# Improving a nanobody against a RelE/ParE family toxin, one swap at a time

The target is a type II toxin-antitoxin system RelE/ParE family toxin from Herbaspirillum, and the sequence shown may be one domain of it. Toxins of this family are normally held in check by a partner antitoxin. Every structure and outcome below is a computed prediction; nothing here was measured in an assay.

Target sequence: MGLSVQQLAAVQEVLQDATHANALAALRSALPRLVCSRCDQEDMRGETPYWRGHRYALYLVDTDAHCWRVVDGPDEASGVVIVRFS

Starting nanobody: QVQLQESGGGLVQAGGSLRLSCAASGNISSINVTGWYRQAPGKERELVAGITSGGGTVYADSVKGRFTISRDNAKNTVYLQMNSLKPEDTAVYYCAVFNVRLGRINDDSTYWGQGTQVTVSS

A model of the two together, with the target as the first chain:
Amino acid sequence: MGLSVQQLAAVQEVLQDATHANALAALRSALPRLVCSRCDQEDMRGETPYWRGHRYALYLVDTDAHCWRVVDGPDEASGVVIVRFS
Amino acid sequence: QVQLQESGGGLVQAGGSLRLSCAASGNISSINVTGWYRQAPGKERELVAGITSGGGTVYADSVKGRFTISRDNAKNTVYLQMNSLKPEDTAVYYCAVFNVRLGRINDDSTYWGQGTQVTVSS
Repeated sequence: MGLSVQQLAAVQEVLQDATHANALAALRSALPRLVCSRCDQEDMRGETPYWRGHRYALYLVDTDAHCWRVVDGPDEASGVVIVRFS
Repeated sequence: QVQLQESGGGLVQAGGSLRLSCAASGNISSINVTGWYRQAPGKERELVAGITSGGGTVYADSVKGRFTISRDNAKNTVYLQMNSLKPEDTAVYYCAVFNVRLGRINDDSTYWGQGTQVTVSS
């Protein structure tokens, strides 16, 4: 099914907005049907982010299997993982 | 108010290429999605490709690997590079722009171009 361009825009808008004290909560509120998780940088070791904002890196994931897989583009994505820069 | 100027359509033989342009002007600061849509006679309008202000792109399955959407921020112009064109790509192509805030499209900020014809001959 994949992410729509509107969903991508909403994710990026939330992650760029420094006024959110809890970006994960804001993502879940804006996109309640999207699987959203936050991880530490070490958890994403070896993976390439889809997009880097000023405060967060964004990874796209396929959540259809028990072991989530980072995907290259939105067409295979059913969820997102965000990593805050330290 | 936003004005959209589409260009680049025309007649091309199968296997050929065209580049469509969508230049936006006016009050565009809130626009964060641009999409190319197409409509063939007797069919519904469908999304071809979309691009976010952050550079994310989405493509319809039927055009993946053949079409590329891109943006030139200095010119406020979004392009659709169409390669390996097929007769089934024949349609009127429309540019549309959106403001997406808090997961919602703001209807007052949605604008459509008038369309440009692409005809692919066999």

Numbering runs sequentially along each chain shown, so nanobody positions may differ from antibody numbering schemes.

The starting nanobody sits mainly on a helical face of the target. In CDR1, V33 packs against the target's V5. In CDR2, T52 packs on L8 and A9 and hydrogen-bonds to Q12, V58 covers V5 and P74, and the backbones of G54 and T57 hydrogen-bond to W51 and Y50 on neighboring strands. Framework K64 forms a salt bridge with D75. In CDR3, V100 and I105 pack on Q6, while R101 lies against E13.

Each variant below changes the best design so far. Before reading each outcome, try to guess it from the contacts.

## 1. G50V and I105T

G50, in the binder's CDR2, makes only slight contact with the target's V5. I105, in CDR3, packs on Q6. The variant puts valine at the first position and threonine at the second.

The pair is predicted to be strongly deleterious, and the model loses any reliable placement of the binder. Valine adds bulk and threonine is more polar than isoleucine; either could contribute, and the pair cannot separate them.

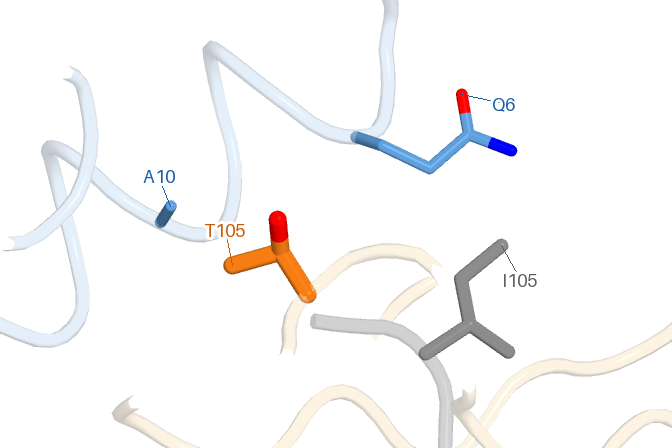
I105T near target residues Q6 and A10, laid onto the earlier pose, with the old side chain gray, the new one orange and the target blue. In every panel, a dashed line is a polar contact in that particular model; the text goes by what most predictions agree on, which may be fewer bonds.

## 2. G50I and L102E

Here G50, beside the target's V5, becomes isoleucine. In CDR3, L102, which lightly touches E13 and A30, becomes glutamate.

The predicted effect is strongly negative, again without a dependable pose. Isoleucine brings bulk to a tight spot, and glutamate brings negative charge near the target's own E13. Both are plausible causes, but neither is isolated.

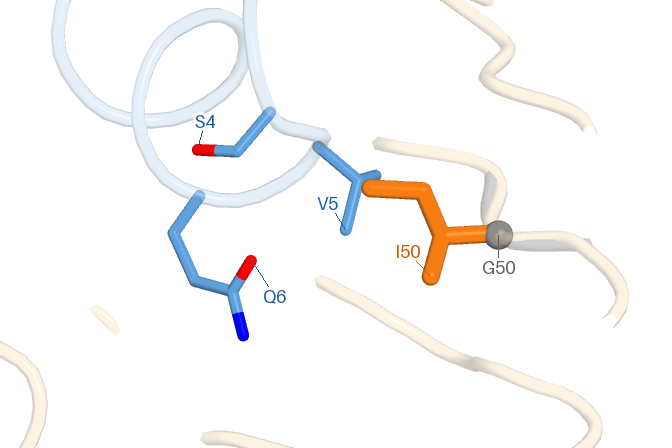
G50I near target residues S4, V5 and Q6, laid onto the earlier pose.

## 3. V58A

V58, in CDR2, packs on the target's V5 and P74. This single swap trims it to alanine, which is still nonpolar but smaller.

A large predicted loss follows, and the complex no longer resolves with confidence. The likely reason is size: alanine has less nonpolar surface to cover V5 and P74.

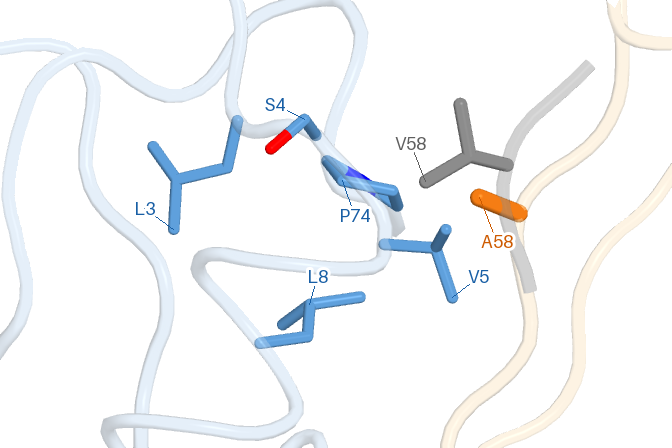
V58A near target residues L3, S4, V5, L8 and P74.

## 4. G56I

G56, also in CDR2, lies close to the target's L8, Q12 and Y50 without packing firmly on any of them. The variant replaces it with isoleucine.

This swap is predicted to be strongly deleterious, leaving no trustworthy arrangement to examine. A bulky, nonpolar side chain probably suits this close, partly polar spot poorly.

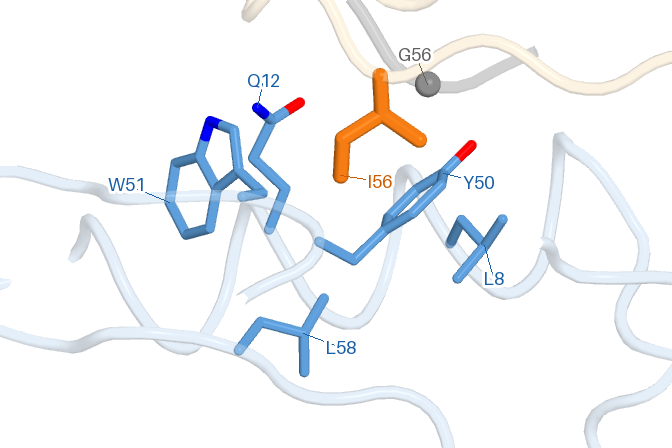
G56I near target residues L8, Q12, Y50, W51 and L58.

## 5. G50V and G103I

Two glycines change together. G50 brushes the target's V5 from CDR2, and G103 in CDR3 lies lightly against A10, A30 and L31. They become valine and isoleucine.

The predicted effect is strongly negative, with the binding pose lost. Both swaps add bulk where glycine had left room, so crowding is a reasonable inference, though the blame cannot be divided.

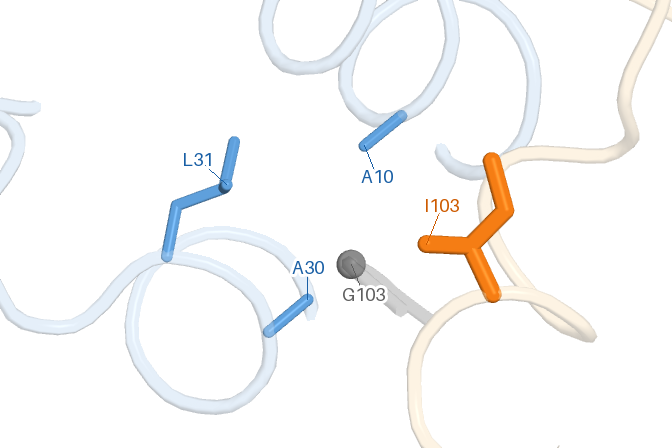
G103I near target residues A10, A30 and L31, laid onto the earlier pose.

## 6. T52Y and G103I

T52, in CDR2, packs on the target's L8 and A9 and hydrogen-bonds to Q12. It becomes tyrosine, while G103, near A10, A30 and L31, becomes isoleucine.

The model predicts a large loss and offers no credible pose. Tyrosine is much larger than threonine and may not fit the same space, but the isoleucine could matter just as much.

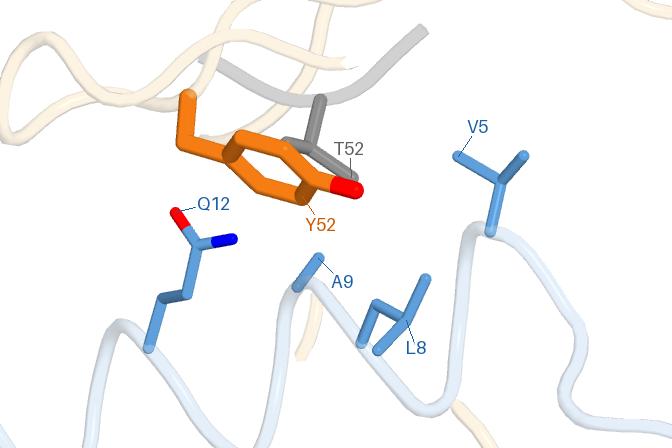
T52Y near target residues V5, L8, A9 and Q12.

## 7. G54Y and G56N

Both swaps are in CDR2. G54 offers the target's W51 a backbone hydrogen bond, and G56 sits lightly near L8, Q12 and Y50. The first becomes tyrosine, the second asparagine.

The pair is predicted to be beneficial, so both swaps are carried forward. Y54 now packs on Q12, Q16 and W51, while N56 hydrogen-bonds to Q12 and packs on Y50. There are costs: the T57 backbone bond to Y50 and the R101 packing on E13 disappear, and binder D61 comes near the like-charged D75. The new side-chain contacts probably outweigh these, but the credit stays shared.

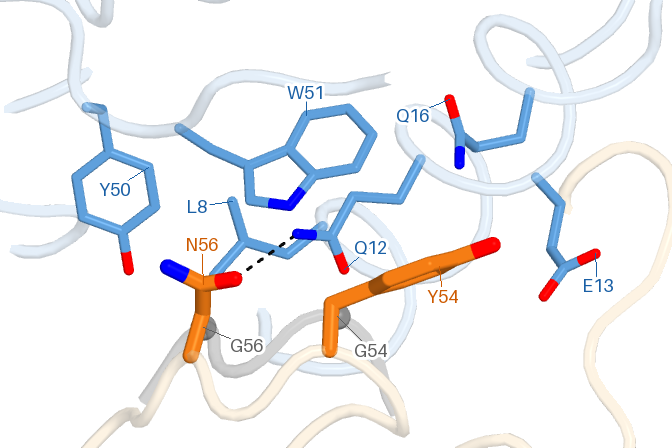
G54Y and G56N near target residues L8, Q12, E13, Q16, Y50 and W51.

## 8. Y54G and I105L

This variant returns Y54, which packs on the target's Q12, Q16 and W51, to glycine. It also turns I105, packed on Q6, into leucine.

The predicted loss is large, and confidence in the pose goes with it. Glycine gives up all the tyrosine's side-chain packing. Yet the starting design held its pose with G54, so that loss may not be the whole story.

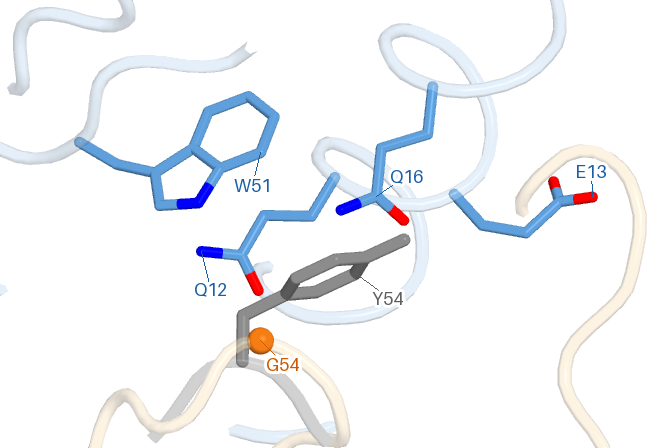
Y54G near target residues Q12, E13, Q16 and W51.

## 9. N32H and I105T

N32, in CDR1, lightly touches the target's A9 and E13. It becomes histidine, while I105, resting on Q6, becomes threonine.

Together they are predicted to be strongly deleterious. H32 keeps only a light touch on A9, and T105 has no steady partner on the target. Binder F98 moves onto Q6, evidently without making up the difference. Threonine's smaller nonpolar surface may explain part of the loss.

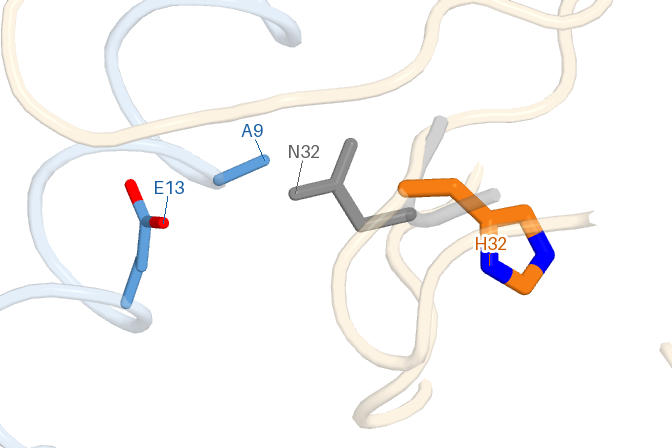
N32H near target residues A9 and E13.

## 10. V100Q

V100, in CDR3, packs on the target's Q6 and A10. This lone swap makes it glutamine, which is longer and polar.

The predicted effect is strongly negative, and the interface can no longer be placed reliably. A polar side chain is probably a poor replacement for valine against the nonpolar A10.

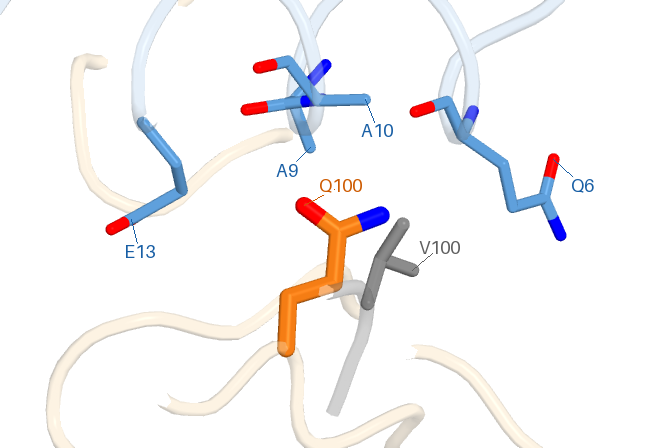
V100Q near target residues Q6, A9, A10 and E13, laid onto the earlier pose.

## 11. G50I

G50 still barely reaches the target's V5. This time isoleucine is tested there alone.

It is predicted to be strongly deleterious, again with no dependable pose. With no second swap to share the blame, the added side chain itself is the problem in the model, most likely because of its bulk.

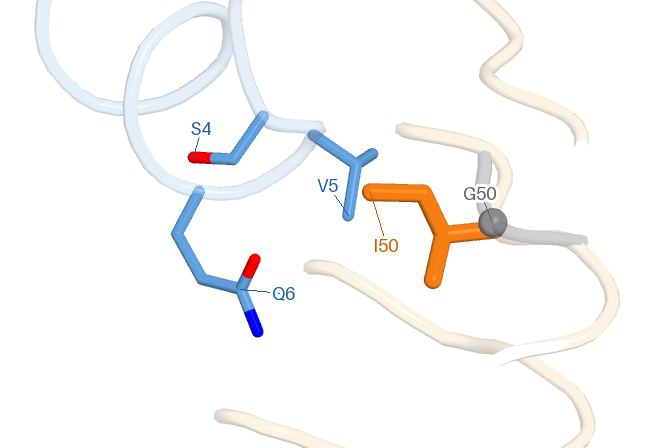
G50I near target residues S4, V5 and Q6, laid onto the earlier pose.

## 12. G50W and R101K

Tryptophan replaces G50 beside the target's V5, and lysine replaces R101, a CDR3 residue that lightly touches E13.

A large loss is predicted, and the pose falls apart. Lysine keeps the positive charge, so the far bulkier tryptophan is the likelier culprit, though the pair does not prove it.

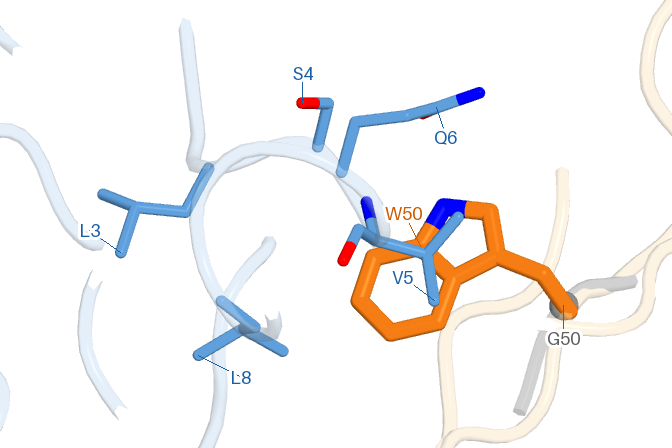
G50W near target residues L3, S4, V5, Q6 and L8, laid onto the earlier pose.

## 13. Y54L and L102Y

Y54 packs on the target's Q12, Q16 and W51; L102 lightly meets A30. The variant makes the first leucine and the second tyrosine.

The predicted effect is strongly negative, with no convincing pose left. Leucine is nonpolar but lacks the aromatic ring that sat against W51, which may hurt. The change at 102 could also contribute.

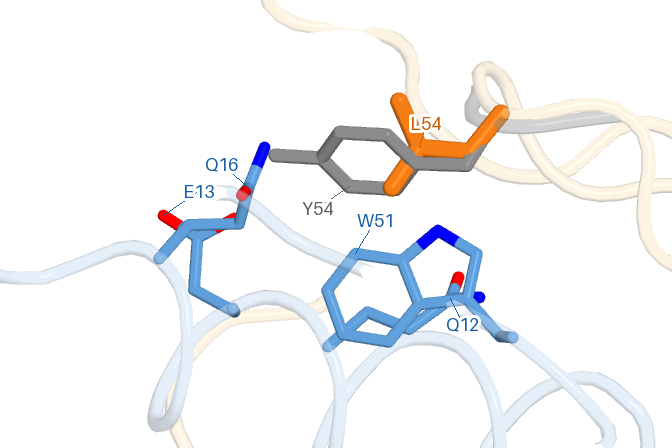
Y54L near target residues Q12, E13, Q16 and W51.

## 14. N56G and R101Y

N56, which hydrogen-bonds to the target's Q12 and packs on Y50, goes back to glycine. R101, lightly touching E13, becomes tyrosine.

This pair is predicted to be beneficial and becomes the best design so far. G56 keeps only light contacts, but Y101 packs on E13. Y54 now reaches E13 too and gains a backbone hydrogen bond to W51, while T57 regains its backbone bond to Y50. The broader aromatic packing may account for the gain, but neither swap can claim it alone.

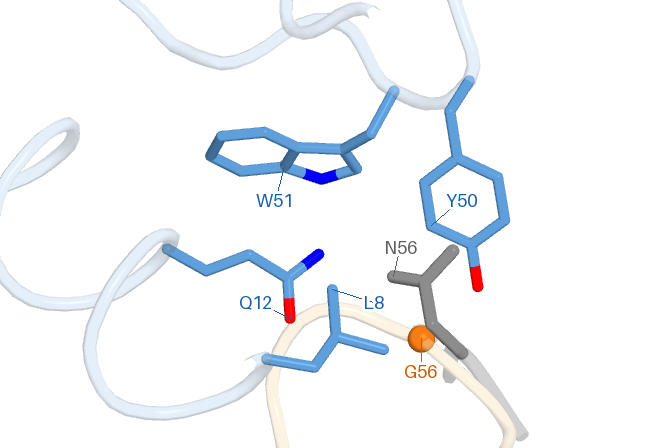
N56G near target residues L8, Q12, Y50 and W51.

## 15. T57A

T57, in CDR2, meets the target's Y50 through a backbone hydrogen bond, not through its side chain. Alanine replaces it.

The swap is predicted to be beneficial and is kept. A57 makes the same backbone bond, so the listed contacts do not explain the improvement. One possibility is that threonine's polar hydroxyl was doing nothing useful here.

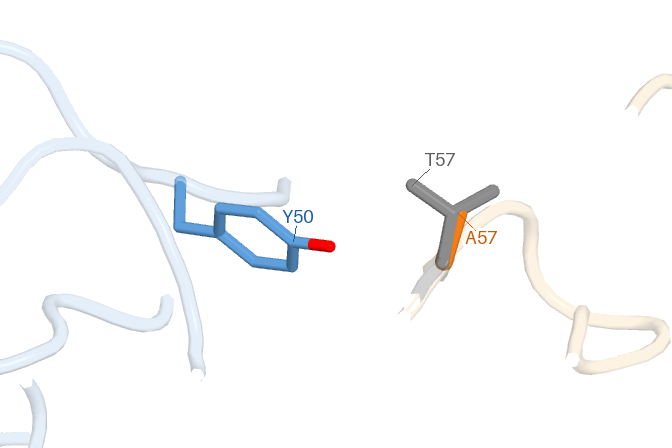
T57A near target residue Y50.

## 16. G103Y

In the best design so far, G103 gives the target's Q6 a backbone hydrogen bond. The variant places tyrosine there.

The predicted effect is negative, though the model still shows an interface. Y103 packs on A10, V14 and A30, and N32 and Y54 gain hydrogen bonds to E13. In exchange, the backbone bond to Q6, V100's packing on A9 and A10, and Y101's packing on E13 are lost. The large side chain probably displaces better contacts than it makes.

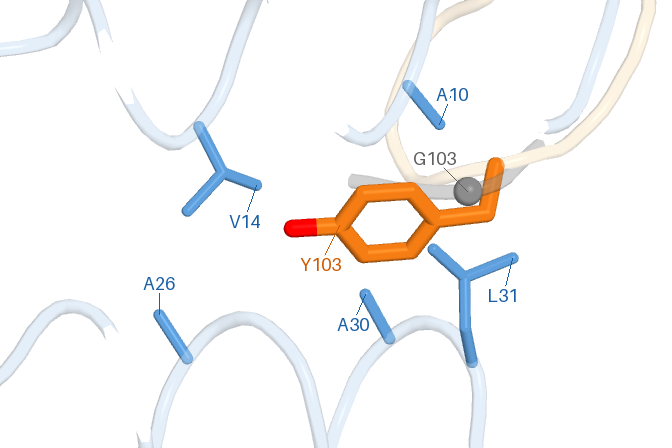
G103Y near target residues A10, V14, A26, A30 and L31.

## 17. Y54S and I105V

Y54 packs on the target's Q12, E13, Q16 and W51 and adds a backbone hydrogen bond to W51. It becomes serine, while I105, on Q6, becomes valine.

The pair is predicted to be deleterious. S54 still packs on Q12 and W51 and hydrogen-bonds to Q16, but loses E13 and the backbone bond; V105 stays on Q6. Serine's small size is the likelier reason, though valine's part is untested.

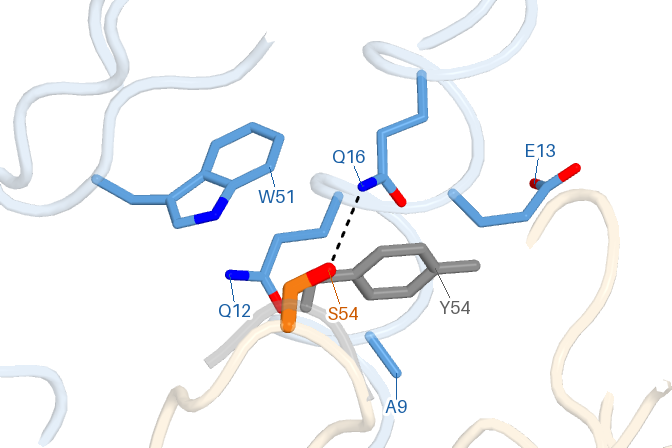
Y54S near target residues A9, Q12, E13, Q16 and W51.

## 18. T52Q

T52 packs on the target's L8 and A9 and hydrogen-bonds to Q12. Glutamine, longer but also polar, takes its place.

A large loss is predicted, with no reliable pose. Since polarity is retained, the extra length is the probable difficulty.

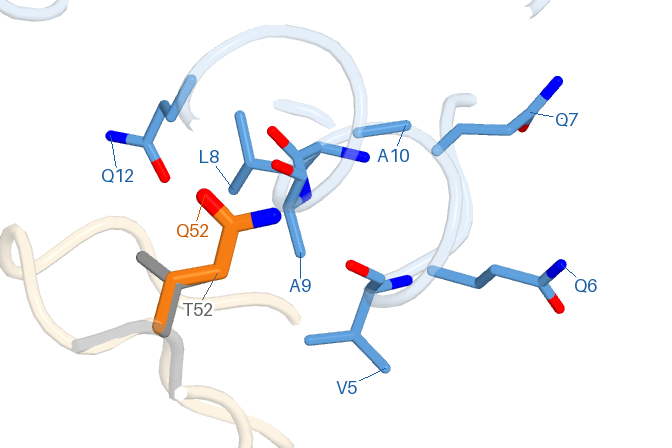
T52Q near target residues V5, Q6, Q7, L8, A9, A10 and Q12, laid onto the earlier pose.

## The final design

The best design overall is the variant from section 15. It differs from the start by G54Y, T57A and R101Y, and is predicted to be far better, with a confident modelled interface.

Final nanobody: QVQLQESGGGLVQAGGSLRLSCAASGNISSINVTGWYRQAPGKERELVAGITSYGGAVYADSVKGRFTISRDNAKNTVYLQMNSLKPEDTAVYYCAVFNVYLGRINDDSTYWGQGTQVTVSS

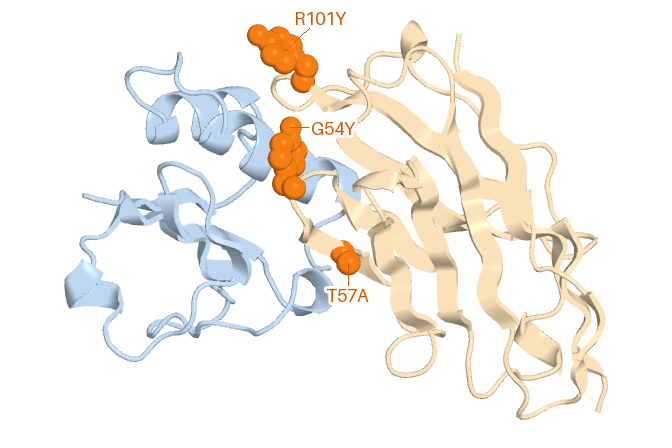
The whole final complex, with the target pale blue, the binder pale orange and the side chains that differ from the start shown as orange spheres.

## What this target wants from a binder

The predictions favor a compact, mostly nonpolar surface against the target's helices, flanked by aromatic side chains. V58 needs its full size over V5 and P74, and V100 should stay nonpolar near A9 and A10. I105 appears to suit Q6, but threonine, leucine and valine were tried there only alongside other swaps. V33 on V5 and K64, paired with the oppositely charged D75, were never varied; keeping them is sensible but untested.

At 54, tyrosine reaches Q12, E13, Q16 and W51. Glycine, leucine and serine all came with losses, each in a pair. Tyrosine at 101 packs on E13, though it arrived together with N56G. Position 57 works through its backbone, and alanine is favored over threonine.

Avoid bulk at 50, where isoleucine fails even alone, and at 103, where tyrosine alone is worse. Keep 52 small and able to hydrogen-bond to Q12. At 56, isoleucine is unfavorable; asparagine and glycine each appeared in an improving pair, so the choice between them remains open. L102 is best left alone, since glutamate and tyrosine there both came with losses, although neither was tested by itself.